# Side-chain swaps in a minibinder against an enterobacterial DUF1330 protein

Target, a DUF1330 domain-containing protein from Enterobacteriaceae (possibly one domain of it): MLHDKSAYLVGNFTITNPLLMKEYLAQAGPLVQTFGGKMVLSTDALKPLEGSAQAVFIIIQFPDMEKASSFYQSEEYAPVKQLRIEATTGGFLALTDDQSAHN

Starting binder, 88 residues: MVLSEEEAKKKLEELAKKIEKLMEKVENPIYYILLAFVAGFIKSLLKNPEKYPKREKVIKKMLKTFSHEDPRTVAKKLFRIMVAFQQQ

The predicted pose of the binder on its target:
Amino acid sequence: MLHDKSAYLVGNFTITNPLLMKEYLAQAGPLVQTFGGKMVLSTDALKPLEGSAQAVFIIIQFPDMEKASSFYQSEEYAPVKQLRIEATTGGFLALTDDQSAHN
Amino acid sequence: MVLSEEEAKKKLEELAKKIEKLMEKVENPIYYILLAFVAGFIKSLLKNPEKYPKREKVIKKMLKTFSHEDPRTVAKKLFRIMVAFQQQ
């Protein structure tokens, strides 16, 4: 049986519209859970020591890369994604595995 | 005290309502993020109860947090309870 590594959605951004961000989160939170996503870390006080970054930093763990990619590309997420894009600026959103992990 | 399947469902619906009301009170988006994930977790427990045989423990712990008056404290505790349960 193929055994997949966990995948992580990593976000770094600044919230520019808090009310719209709340609307986004009300829809995104349940949807992330539908794809098996679990919040690992959430802060609005990221402190860059070297380089630059935005204050909000999140990590969501998914069972594998297929689940993480399916969440992001899902028809259900597409309109929800637009709320986040309008509510935030800067930074990045990325998917990664953990190449040091064991199952 | 052991909850029946029907009692567990009723208490999860109560939790969902309490979390929704808490989300209305919280202005800081970070605490709202925590509550949004807890809400999704509660919906998952409602939809797939067989996936979570130990859900009675998390239900009881979460209901207990609403004795606190500070919405931000409740939000943090609910989230920590969820994370601890998911890591078992």

The site combines helical target residues, including K22, L25, G29, P30, V32 and Q33, with strand and loop residues from K38 to D44. The binder lays its second helix across this surface, while F79 and Q86 on its fourth helix reach target M39 and K38. All structures and outcomes here come from a model and are plausible but untested predictions.

Every swap is made in the binder, and each variant is compared with the template, the best design up to that point.

## Variant 1

I30->V + R55->L gives a better predicted binder and becomes the template. On the second helix, V30 keeps isoleucine's contacts with target T43 and D44 and adds S42, so the shorter side chain may fit more closely against the strand. Position 55, on the third helix, has no lasting target contact before or after, though an indirect contribution remains possible.

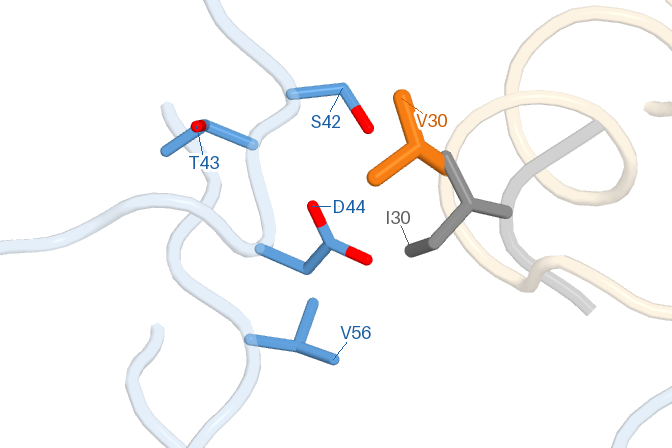
I30->V beside target S42, T43 and D44, with the old side chain gray, the new one orange and target residues blue. Dashes in these pictures mark polar contacts in a single prediction; the text goes by what most predictions agree on, which may be fewer bonds.

## Variant 2

With Y32->R + F37->M, the modelled interaction gets much weaker, and no reliable pose emerges. In the template, binder Y32 lies against target K22 and L25, and F37 against V32, M39 and I60. Arginine may be repelled by the lysine, while methionine lacks a rigid ring to fill the hydrophobic patch.

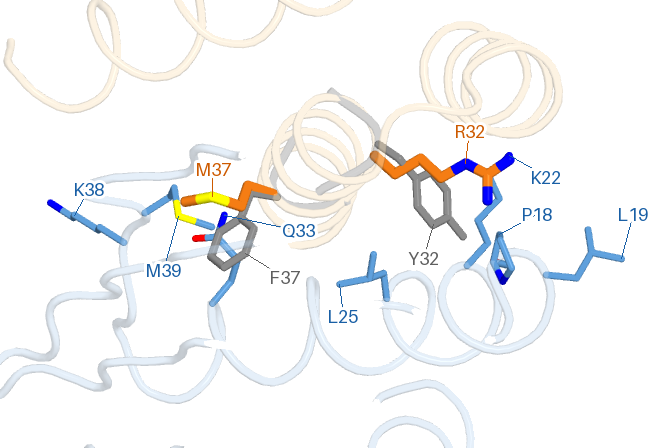
Y32->R + F37->M, laid onto the template's pose, near target K22, L25, Q33 and M39.

## Variant 3

V30->R + Q86->N is predicted to bind far worse, with its placement uncertain. Long, charged arginine may not fit where valine meets target S42, T43 and D44, despite the nearby acid. Binder Q86 only grazes target Q33 and K38, and the effect of shortening it cannot be separated out.

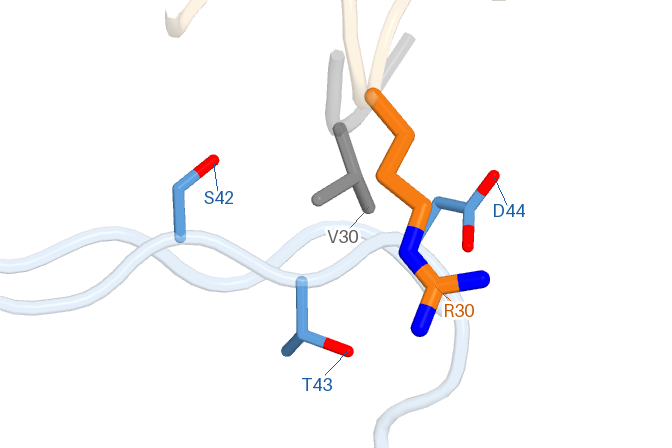
V30->R beside target S42, T43 and D44.

## Variant 4

N28->T + F79->L is a much poorer predicted binder that the model cannot place with confidence. Binder N28, in the loop before the second helix, hydrogen-bonds to target D44, and F79 rests on target M39. Threonine may fall short of the acid, and leucine offers the methionine less surface than a ring does.

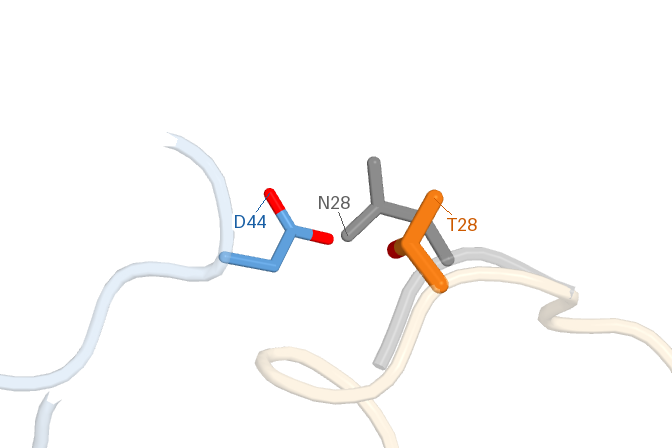
N28->T near target D44.

## Variant 5

For F79->L + Q86->F, predicted binding is again far worse and the pose unresolved. Both swaps alter the fourth helix, removing the ring on target M39 and putting a bulky hydrophobe near polar Q33 and K38. The recurrence of L79 casts suspicion on it without isolating it.

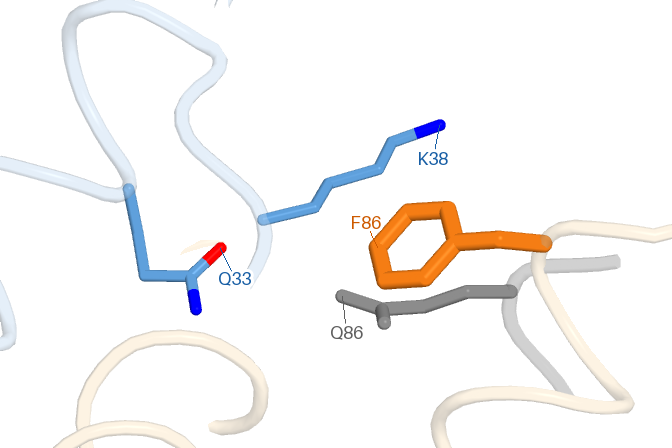
Q86->F near target Q33 and K38.

## Variant 6

F37->Y + Q86->E makes the modelled interaction much weaker, leaving no dependable pose. Tyrosine keeps the ring, but its hydroxyl may be crowded or lack a partner among target V32, M39 and I60. Glutamate could in principle pair with target K38, yet no benefit is apparent in this combination.

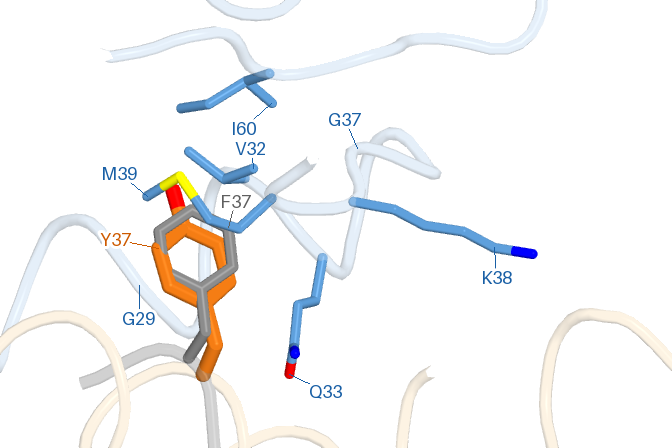
F37->Y among target V32, Q33, M39 and I60.

## Variant 7

F37->L + F79->L is predicted to bind far worse, and its position on the target is unclear. Both phenylalanines contact target M39 in the template. Leucine preserves their greasy character, which suggests that size or flat shape matters at one or both positions.

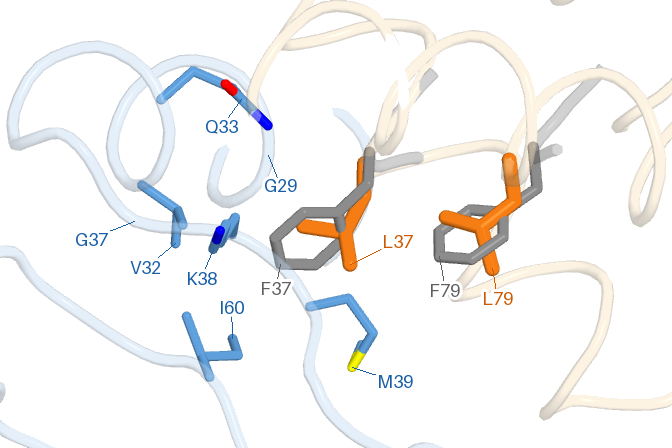
F37->L + F79->L around target V32, M39 and I60.

## Variant 8

N28->L + V30->H leaves predicted binding about the same, so the template stays. L28 trades the hydrogen bond to target D44 for packing on P18 and K22, while H30 hydrogen-bonds to the backbone of target S42 and, through its own backbone, to D44. Binder M23 and V26 lose backbone hydrogen bonds to target K22, and Q86 gains one to K38. Gains and losses appear to cancel, and position 30 can evidently hold a modest polar ring in this setting.

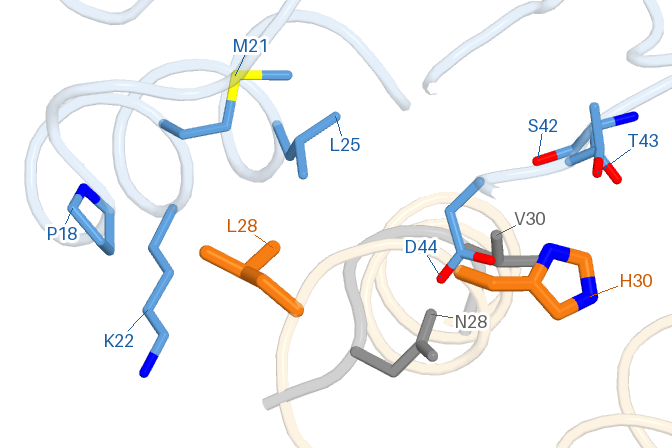
N28->L + V30->H near target P18, K22, S42 and D44.

## Variant 9

F41->L + K43->Q yields a far poorer predicted binder with no trustworthy pose. Further along the second helix, binder F41 only brushes target Q33, while K43 lies against target P30. Glutamine may cover that proline less well, but such limited contacts do not readily explain so large a drop.

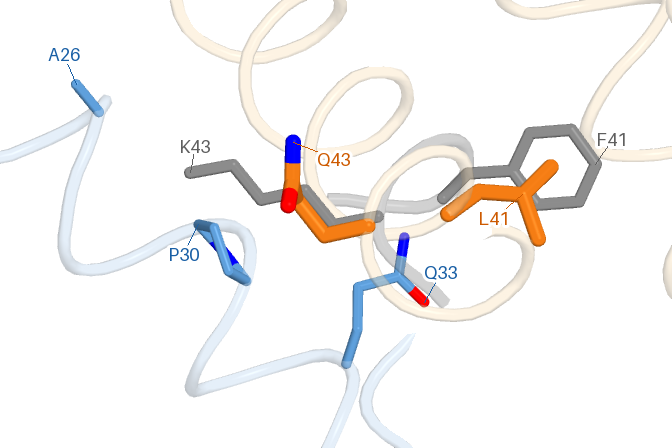
F41->L + K43->Q near target P30 and Q33.

## Variant 10

After V30->F + I33->P, the modelled interaction is much weaker and the binder's placement doubtful. Phenylalanine is larger than the histidine accepted earlier and cannot make its side-chain hydrogen bond to target S42. Proline replaces a side chain that rests on target L25 and probably distorts the second helix.

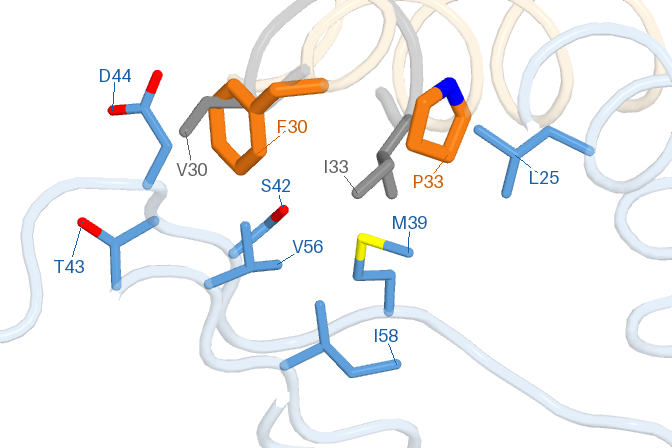
V30->F + I33->P near target L25, S42, T43 and D44.

## Variant 11

G40->A + F41->A is predicted to bind better and is carried forward as the template. Binder A40 nestles against target G29 and P30, which glycine scarcely reached, while position 41 remains marginal to target Q33. Binder V30 gains a backbone hydrogen bond to target S42, and L34 now packs there, although the N28 bond to target D44 and the F37 backbone bond to Q33 disappear. The added methyl plausibly fills a shallow gap and steadies the helix, but removing the neighboring ring may also help.

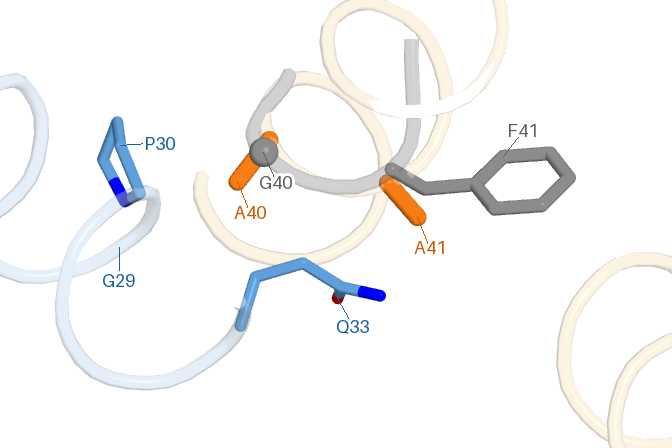
G40->A + F41->A facing target G29, P30 and Q33.

## Variant 12

I33->M + F37->L is a much poorer predicted binder, for which no convincing pose is found. A flexible chain replaces the branched one on target L25, and the ring on V32, M39 and I60 is removed again. Both swaps stay hydrophobic, so shape is the likely problem.

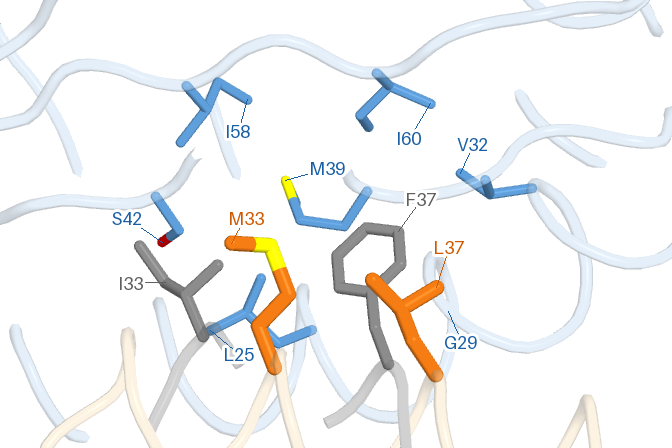
I33->M + F37->L near target L25, V32, M39 and I60.

## Variant 13

With N28->S + A36->S, the design is predicted to bind far worse. Position 28 barely reaches target D44 either way, but S36 largely gives up alanine's contact with target L25. Binder V26 and V30 lose backbone hydrogen bonds to target K22 and S42, and P29 leaves target V56. A hydroxyl facing leucine, on a residue less suited to helices, may loosen the fit.

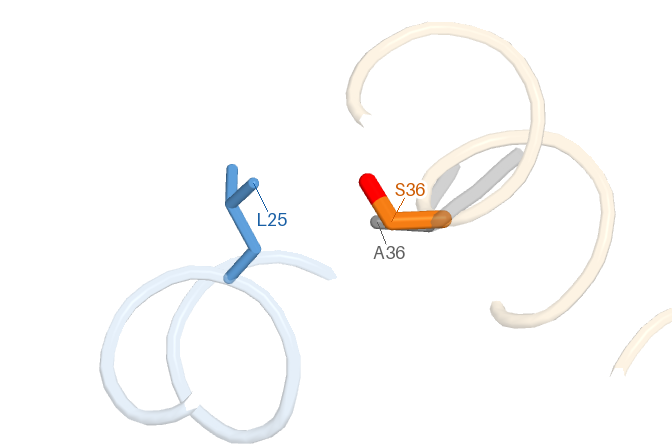
A36->S beside target L25.

## Variant 14

A41->E + Q86->K greatly weakens the modelled interaction, and the pose becomes unreliable. In this template, binder Q86 packs against target K38 and makes a backbone hydrogen bond with it, so lysine would bring like charges together. Glutamate also adds bulk and charge near target Q33.

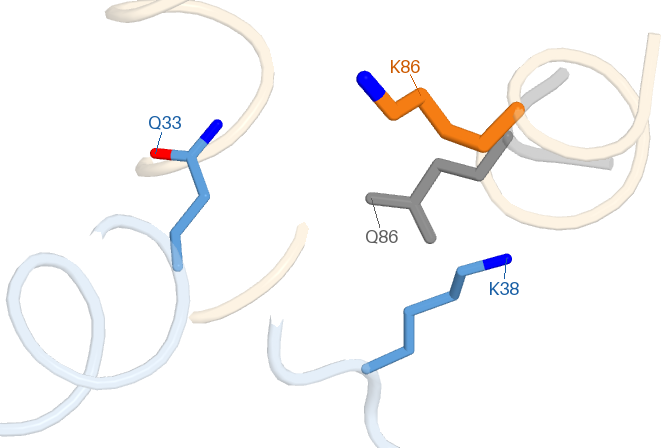
Q86->K near target Q33 and K38.

## Variant 15

P29->M + L46->I is a better predicted binder and takes over as the template. At the start of the second helix, M29 keeps proline's contact with target I15 and exchanges V56 for M21 and K22. Its long, flexible side chain probably suits these nonpolar surfaces, including the lysine's stem. Binder N28 regains its hydrogen bond to target D44, while V26, Y32 and A36 lose contacts with target K22, I15 and L25, respectively. Position 46 stays off the interface, so any contribution from it is likely indirect.

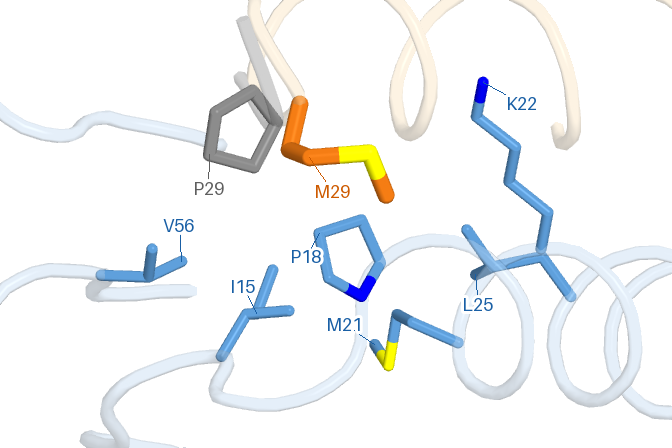
P29->M among target I15, M21, K22 and V56.

## Variant 16

L34->R + A41->L is predicted to bind much worse, without a well-defined pose. Arginine brings charge to where binder L34 sits against target S42. Leucine restores bulk near target Q33, which may hinder the helix's close approach.

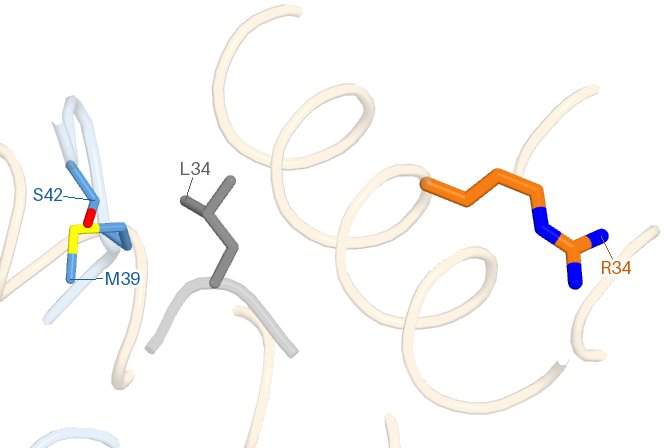
L34->R, laid onto the template's pose, near target M39 and S42.

## Variant 17

For L34->R + H68->K, the modelled interaction is also far weaker. R34 hydrogen-bonds to target S42, including its backbone, and binder M29 and I33 pick up target P18 and M39, but V30 loses its backbone bond to S42. Loop position 68 makes no stable target contact. The new bonds may not repay the cost of confining a charge, a reading consistent with both R34 variants.

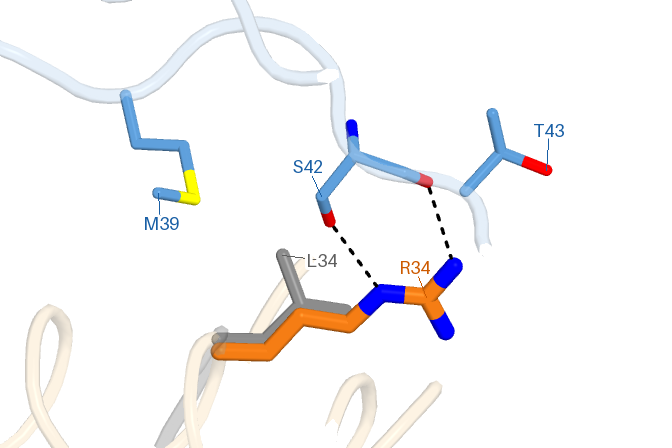
L34->R beside target M39, S42 and T43.

## What the target asks of a binder

The best design is variant 15, carrying P29->M + I30->V + G40->A + F41->A + L46->I + R55->L. It has a confidently modelled interface and is predicted to bind far better than the starting design.

Final sequence: MVLSEEEAKKKLEELAKKIEKLMEKVENMVYYILLAFVAAAIKSLIKNPEKYPKLEKVIKKMLKTFSHEDPRTVAKKLFRIMVAFQQQ

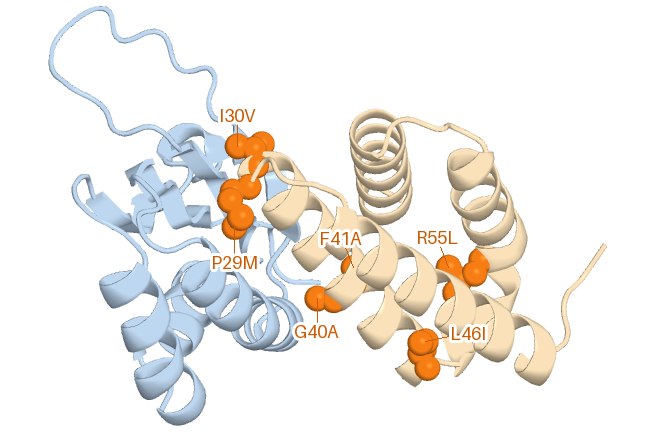
The final complex, with the target pale blue, the binder pale orange and side chains that differ from the start as orange spheres.

The predictions favor a closely fitted, largely hydrophobic helix, although paired swaps leave each individual preference an inference. Binder F37 covers target V32, M39 and I60, with F79 also on M39, while Y32 and I33 cover target L25. A long hydrophobe at binder position 29 suits target I15, M21 and K22. Compact V30 and nonpolar L34 fit the strand at target S42, and alanines at 40 and 41 suit the stretch facing target G29, P30 and Q33. Neutral amides at binder 28 and 86 meet target D44 and K38.

The predictions argue against replacing the aromatic residues at binder positions 32, 37 and 79, or placing arginine at 30 or 34, phenylalanine at 30, proline at 33, serine at 36 or lysine at 86. Added hydrogen bonds alone do not ensure stronger predicted binding.